# Side-chain replacements in a minibinder against a DUF1376 domain-containing protein

The target is a DUF1376 domain-containing protein.

Target sequence: MTYIVTIRSCAVVLKLTYKGGKFQKMEVKKGTLEGEYLKQIGLLIPPLENMIEEWQGSWGDRVTYREEEANPPSLYALFLDEWFAFYHRQFGLSPKFTGADGKALKQIITYLTSNSADEEEALATWQYLLQHWGQLDEFHQRNTDLKYINSQLNKILQNAKRGNSKAKSSVSNDFKRRVFEGLFAE

Starting binder, the first template: MINDREYVANSKDPKDEARQILKNVKRIIKELEAAGDKMSLEFAKLWRRNYDDLYAAFKAKGYI

The two are predicted to dock like this:
């Protein structure tokens, strides 16, 4: 397990690595350890992983320890995961995915991002569209591929919004905030 | 601990803060010694030196 250590009084960021609950390695990720901080570096390092919460309590807001999270997936990866999950739900198999499908998906992302307040809203719109796919007009439903969706995206979005027009404005803002908080809480 | 002397000097109640810091350092030393593995015992020596340095500094300032 790895932990990021942030020191409030300076721009130094450390990474601590534990194996089998025992301290293994410290890396300086940002800044330079000089002067008094270099002399005190050992006080920042709990020798056992299970002591980290106690160190955090003792330092208060002067030193922060947090688990290093995996890099968040790219917006493209999030859109792609939603597409594969949706397609598998609809047909029980994975879609074939070519360079043309990738190009179409990038254009869908660009369009939704340009017409949304932020990337989280764009993703939420994509999720909403796929979740409500069965409520679209049948001629859209029969064309379950990214190239078609990209070419008809305006019409498909209008069709999806018409089906839920009574509830869309207030719920959309609250939904966006919850999705955003979920992406950064982990 | 890092900047403990400055932190105490800038607090609303330096005497109380100094006592709490020394108490917390003692608790950390006891946990390191109770763990008893080689690395924890070496860290306990480091923390005992930290305790002595803080105690001397706080006593010189009149906080304890």
């Amino acid at each position: 397990m790895t932990y990021i250590v942030t020191i409030r009084s300076c721009a130094v960021v450390l990474k601590l690595t534990y194996k089998g609950g025992k301290f293994q390695k410290m890396e300086v990720k940002k800044g330079t350890l000089e002067g008094e901080y270099l002399k005190q570096i050992g006080l920042l390092i709990p020798p056992l992983e299970n002591m980290i919460e106690e160190w955090q309590g003792s330092w208060g807001d002067r030193v922060t320890y947090r688990e290093e999270e995996a890099n968040p997936p790219s917006l493209y990866a999030l859109f792609l995961d939603e597409w594969f999950a949706f397609y598998h739900r609809q047909f029980g198999l994975s879609p074939k995915f070519t360079g043309a499908d990738g190009k179409a998906l990038k254009q869908i992302i660009t369009y939704l991002t340009s017409n949304s307040a932020d990337e989280e809203e764009a993703l939420a719109t994509w999720q909403y569209l796929l979740q409500h796919w069965g409520q679209l007009d049948e001629f859209h439903q029969r064309n379950t591929d990214l190239k078609y969706i990209n070419s008809q995206l305006n019409k498909i979005l209008q069709n999806a919004k018409r089906g839920n027009s009574k509830a869309k404005s207030s719920v959309s803002n609250d939904f966006k905030r919850r999705v955003f908080e979920g992406l950064f809480a982990e | 601990m890092i900047n403990d002397r400055e932190y105490v000097a800038n607090s609303k109640d330096p005497k109380d803060e100094a006592r709490q810091i020394l108490k917390n350092v003692k608790r950390i030393i006891k946990e390191l010694e109770a763990a008893g593995d080689k690395m924890s015992l070496e860290f306990a020596k480091l923390w005992r030196r930290n305790y002595d340095d803080l105690y001397a500094a706080f006593k010189a300032k009149g906080y304890i």

All structures and binding outcomes here are computed predictions, untested by experiment.

1. Binder replacement Glu31→Arg is predicted to boost binding. On helix 2, Glu31 sits close to the like-charged target Glu54. Arginine forms a salt bridge with Glu54, taking over from binder Arg27, hydrogen-bonds to target Asn50 and rests against target Met51. Turning repulsion into attraction probably explains the gain, and this variant becomes the template.

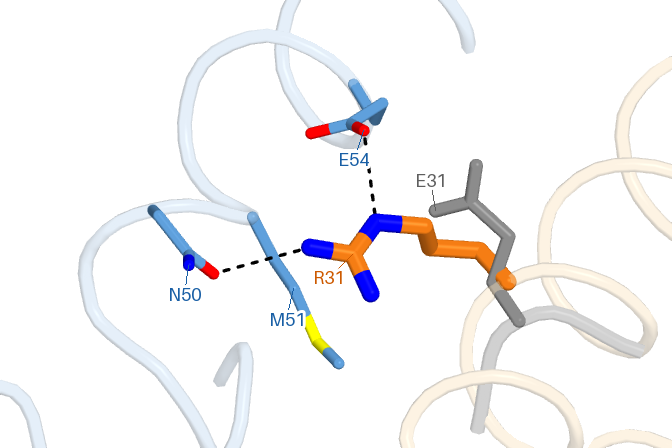
Glu31→Arg, with the old side chain gray, the new one orange, and target Asn50, Met51 and Glu54 blue. Only one of the repeated predictions is pictured each time, with dashes for its possible hydrogen bonds; only those that persist from model to model count as bonds in the text.

2. Ile2→Asn/Ala35→Tyr is predicted to be severely damaging. In helix 1, Ile2 lies against target Leu44 and Trp59 and makes a backbone hydrogen bond to Gln40, whereas asparagine only grazes target Glu36. Tyr35 in helix 2 adds packing against target Leu48 and Met51. Losing a hydrophobic anchor is a plausible cause, though neither replacement is tested alone.

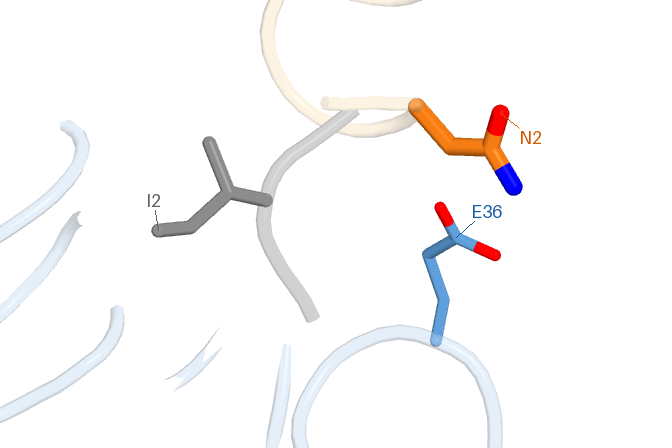
Ile2→Asn near target Glu36, with the old binder superimposed on the new pose.

3. Ile28→Met leaves predicted binding about the same. Methionine keeps this helix 2 position's contacts with target Trp55 and Ser58 and also reaches Glu54. Elsewhere, binder Met39 meets target Phe23, but binder Tyr7 loses its hydrogen bond to target Asp61. These changes may offset each other, and the template stays.

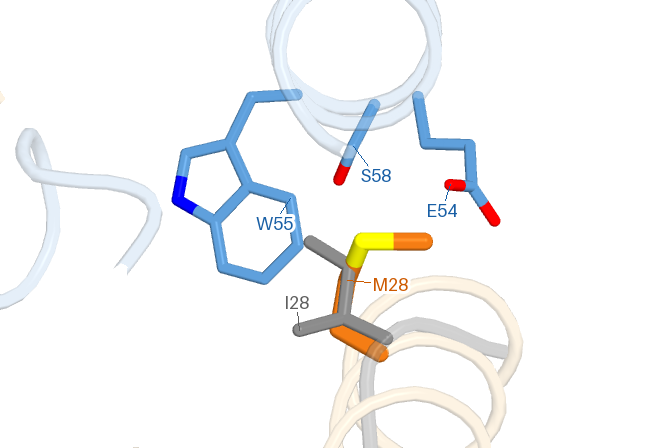
Ile28→Met with target Glu54, Trp55 and Ser58.

4. Together, Ile28→Arg/Asn50→Ser are predicted to diminish binding. Arg28 still touches target Trp55 and Ser58 and hydrogen-bonds to the Glu54 backbone, while Ser50 in helix 3 stays against target Leu43. However, binder Tyr7, Ile21 and Trp47 lose their respective interactions with target Asp61, Arg62 and Trp59. The cost may lie there, but cannot be assigned to either replacement.

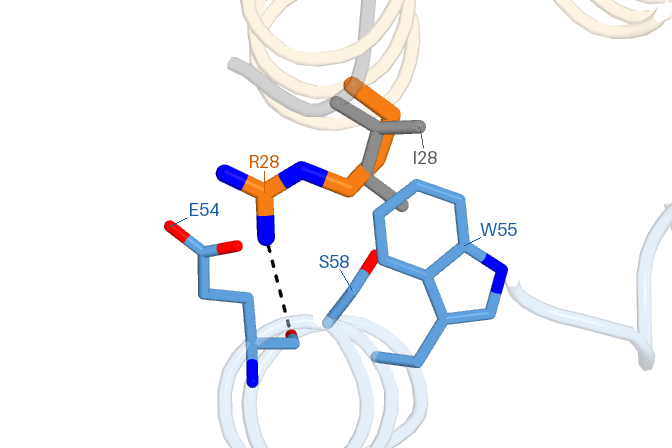
Ile28→Arg with target Glu54, Trp55 and Ser58.

5. Met1→Val is predicted to be tolerated, without benefit, and is not kept. The binder's N-terminal residue retains target Gln40 and trades Leu44 for Leu43, apparently an even exchange of nonpolar contacts.

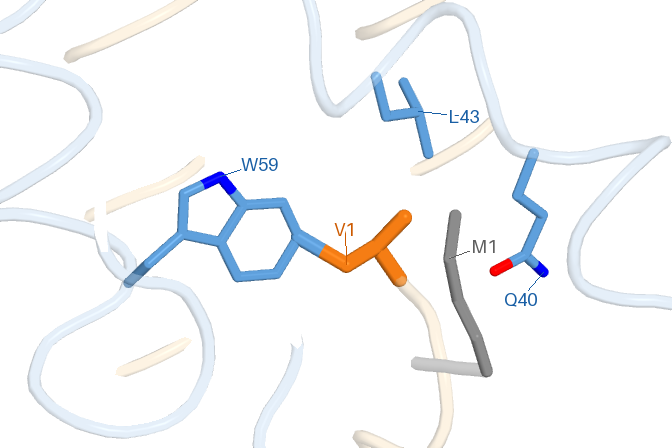
Met1→Val near target Gln40, Leu43 and Trp59, with the old binder superimposed on the new pose.

6. With Arg31→Tyr, binding is predicted to diminish. The ring still lies against target Met51 and Glu54, but arginine's salt bridge and its hydrogen bond to target Asn50 disappear. Binder Arg27 pairs with Glu54 again, which seems insufficient compensation.

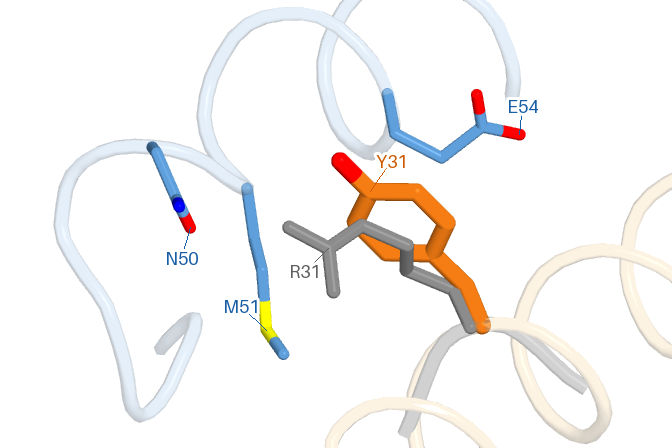
Arg31→Tyr with target Asn50, Met51 and Glu54.

7. Asn3→Ile/Trp47→His is predicted to be advantageous. The template's Asn3, in helix 1, has no stable target partner, while isoleucine nestles among target Ile7, Tyr37, Trp59 and Arg62. In helix 3, the smaller His47 keeps target Leu43 but gives up Trp55 and Trp59, and binder Tyr7 loses its bond to target Asp61. Covering the largely hydrophobic patch beside position 3 plausibly outweighs these losses, although the two effects are not separated. Both replacements enter the template.

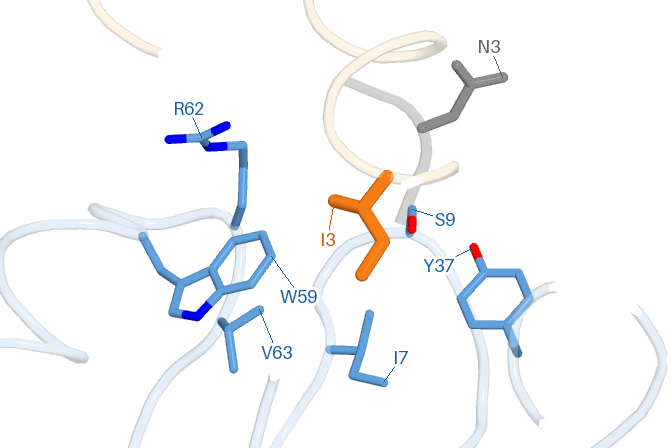
Asn3→Ile with target Ile7, Ser9, Tyr37, Trp59, Arg62 and Val63.

8. Ile2→Leu is predicted to be neutral. Leucine, equally large and similarly nonpolar, preserves the contacts with target Glu36 and Tyr37 and the backbone hydrogen bond to Gln40. Binder Ile3 slips off target Arg62 at no evident cost. The template retains Ile2.

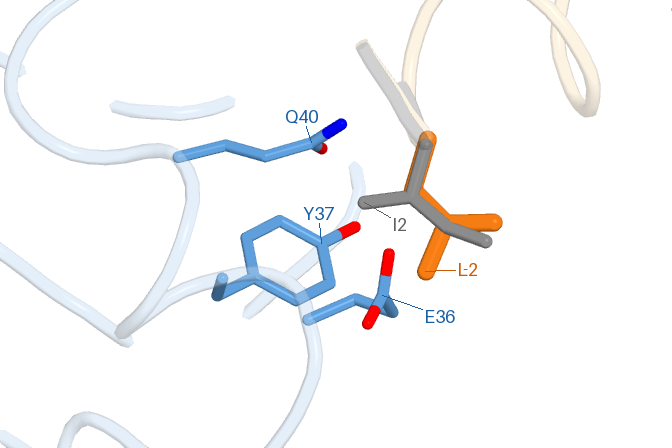
Ile2→Leu with target Glu36, Tyr37 and Gln40.

9. Leu32→Val is predicted to diminish binding sharply. From helix 2, leucine reaches a hydrophobic cluster of target Pro47, Met51 and Trp55, and the shorter valine misses Met51. The binder also shifts, gaining a salt bridge from its Glu17 to target Arg62 while its Met1 leaves target Leu43 and Leu44. Leucine's reach appears to help seat the whole binder.

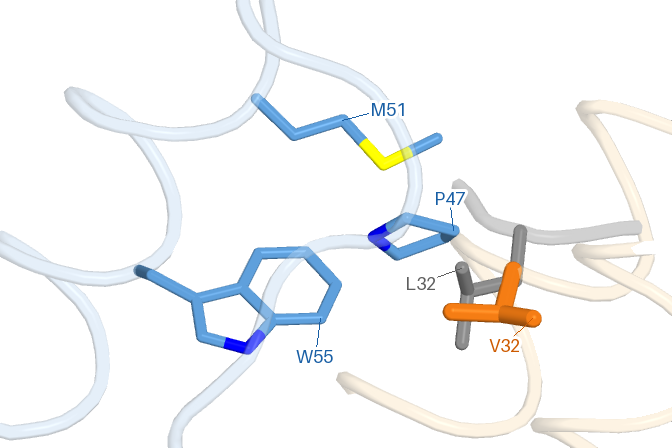
Leu32→Val with target Pro47, Met51 and Trp55.

10. Arg31→His is predicted to be highly damaging. The complex cannot be modelled reliably, so no new contacts can be read. Shorter and mostly uncharged, histidine is unlikely to reproduce arginine's bonds to target Asn50 and Glu54.

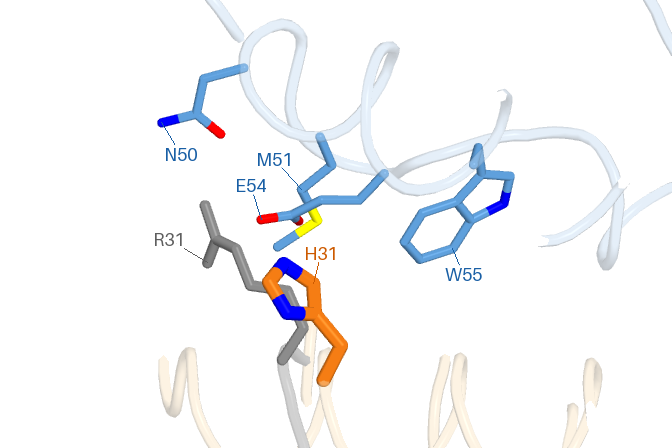
Arg31→His with target Asn50, Met51, Glu54 and Trp55.

11. For Arg31→Trp, the prediction is greatly diminished binding. The binder's placement is again uncertain. Tryptophan offers a broad surface but no charge to pair with target Glu54, a shortcoming it shares with tyrosine.

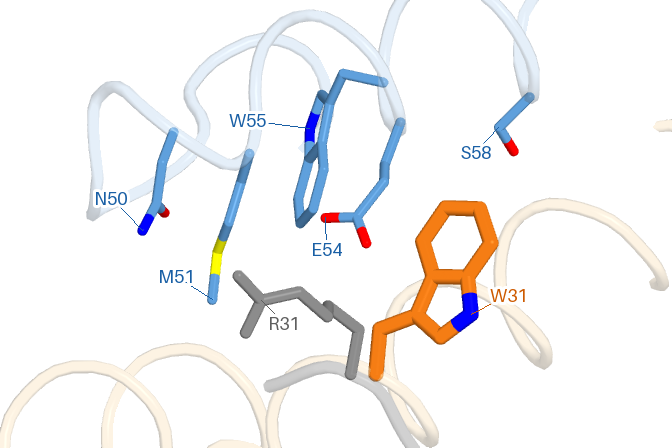
Arg31→Trp with target Asn50, Met51, Glu54, Trp55 and Ser58.

12. Ile28→Met, now on the template carrying Ile3 and His47, is predicted to boost binding. Methionine touches target Trp55 and Ser58 as isoleucine does, so its own partners do not explain the gain. Around it, binder Arg31 reaches target Trp55 and binder Tyr7 regains its bond to target Asp61, though binder Ile3 leaves target Arg62. The contrast with variant 3 suggests that methionine's value depends on the surrounding sequence. Met28 is carried forward.

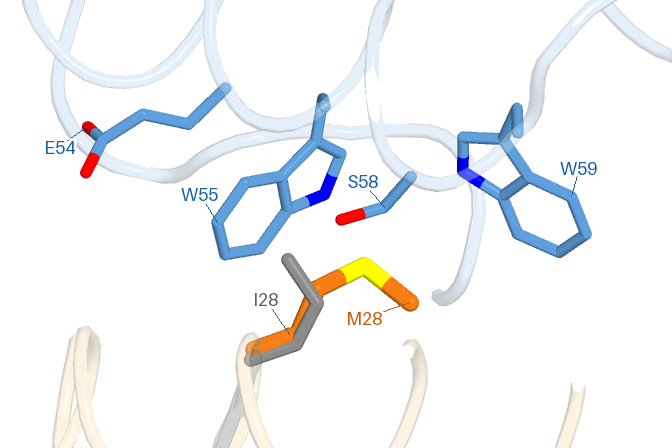
Ile28→Met with target Glu54, Trp55, Ser58 and Trp59.

13. The pair Tyr7→Arg/His47→Met is predicted to be very damaging. In helix 1, Arg7 forms a salt bridge with target Asp61 but brings positive charge close to target Arg8 and Arg62. Met47 adds contact with target Trp55, while binder Met1 trades its packing against target Leu43, Leu44 and Trp59 for backbone hydrogen bonds. Repulsion and lost packing may both contribute, and the share of each replacement is unknown.

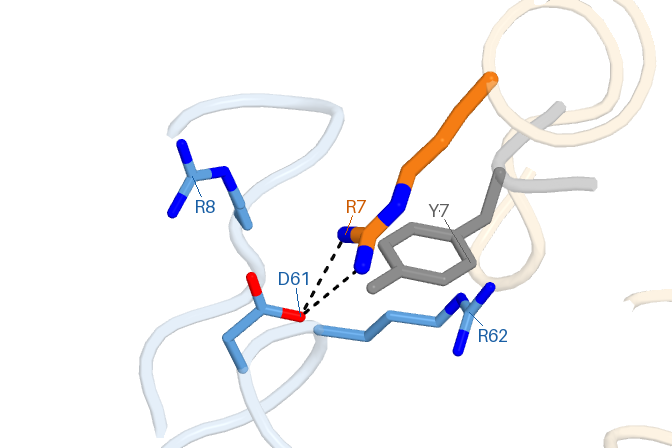
Tyr7→Arg with target Arg8, Asp61 and Arg62.

14. Phe43→Ile makes little difference to predicted binding and is not adopted. This helix 3 position keeps target Pro47 but loses Ile45, and binder Leu46 parts from target Leu43. New packing by binder Met1, Ile3 and Tyr7 may compensate.

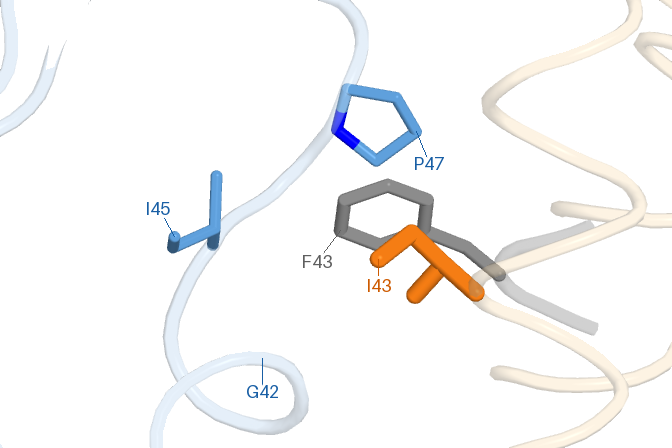
Phe43→Ile with target Gly42, Ile45 and Pro47.

15. Binder Asn50→Trp is predicted to diminish binding steeply. Both side chains touch target Leu43, so the local contact offers no explanation. Farther off, binder Ile2 loses its backbone hydrogen bond to target Gln40 and binder Ile3 leaves target Trp59, suggesting that the bulky ring unsettles the start of helix 1.

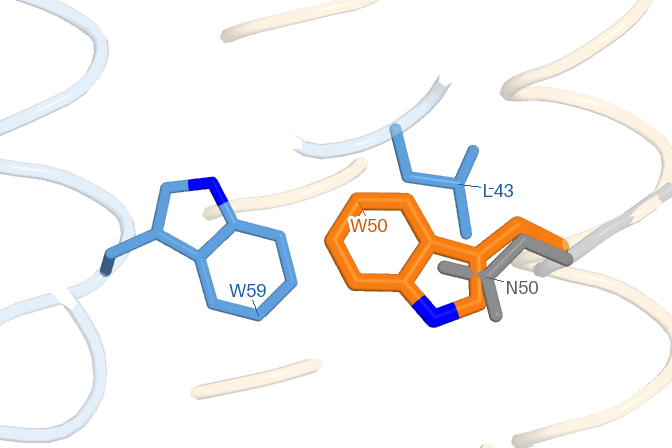
Asn50→Trp with target Leu43 and Trp59.

16. Leu32→Tyr is predicted to be strongly damaging. Tyrosine hydrogen-bonds to the target backbone at Gly42 and Ile45 and keeps Pro47 and Trp55, but, like valine, loses Met51. Binder Arg31 also loses its bond to target Asn50. The new polar bonds seem a poor substitute for leucine's fit.

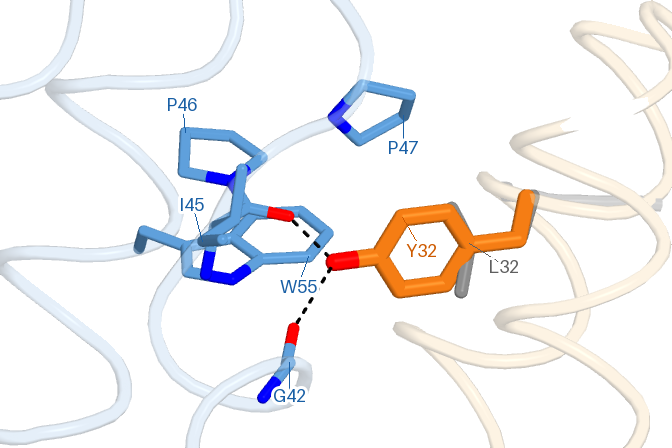
Leu32→Tyr near target Gly42, Ile45, Pro46, Pro47 and Trp55, with the old binder superimposed on the new pose.

The best design is variant 12, which carries Asn3→Ile/Ile28→Met/Glu31→Arg/Trp47→His. Its interface is modelled with confidence, and it is predicted to bind far better than the starting binder.

Final sequence: MIIDREYVANSKDPKDEARQILKNVKRMIKRLEAAGDKMSLEFAKLHRRNYDDLYAAFKAKGYI

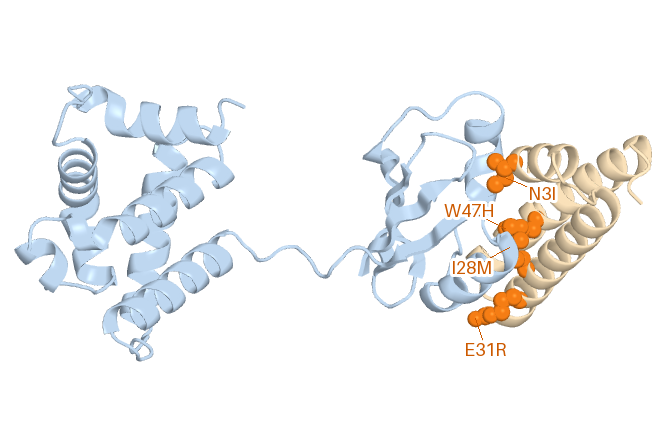
The final complex, with the target pale blue, the binder pale orange and the side chains that differ from the start as orange spheres.

The predictions favor a binder that covers this target's hydrophobic patches and respects the charges beside them. The clearest preferences lie on binder helix 2. Position 31 favors arginine, long and positive, facing target Glu54 and Asn50, over glutamate or any ring tried. Position 32 favors leucine against target Pro47, Met51 and Trp55, with both valine and tyrosine faring much worse. Position 28 suits a nonpolar side chain against target Trp55, with methionine ahead once Ile3 and His47 are present.

On helix 1, the favored designs have isoleucine or leucine at position 2, its backbone bonded to target Gln40, and isoleucine at position 3 against target Ile7, Tyr37 and Trp59. They keep Asp4 paired with target Arg62 and an uncharged Tyr7 beside target Asp61. Binder positions 1 and 43 each tolerate a smaller hydrophobic residue.

The predictions argue against tryptophan at binder position 50. Less certainly, since each comes with a second replacement, they also disfavor asparagine at position 2 and arginine at positions 7 and 28. An added hydrogen bond or salt bridge does not assure better predicted binding when established packing is lost with it.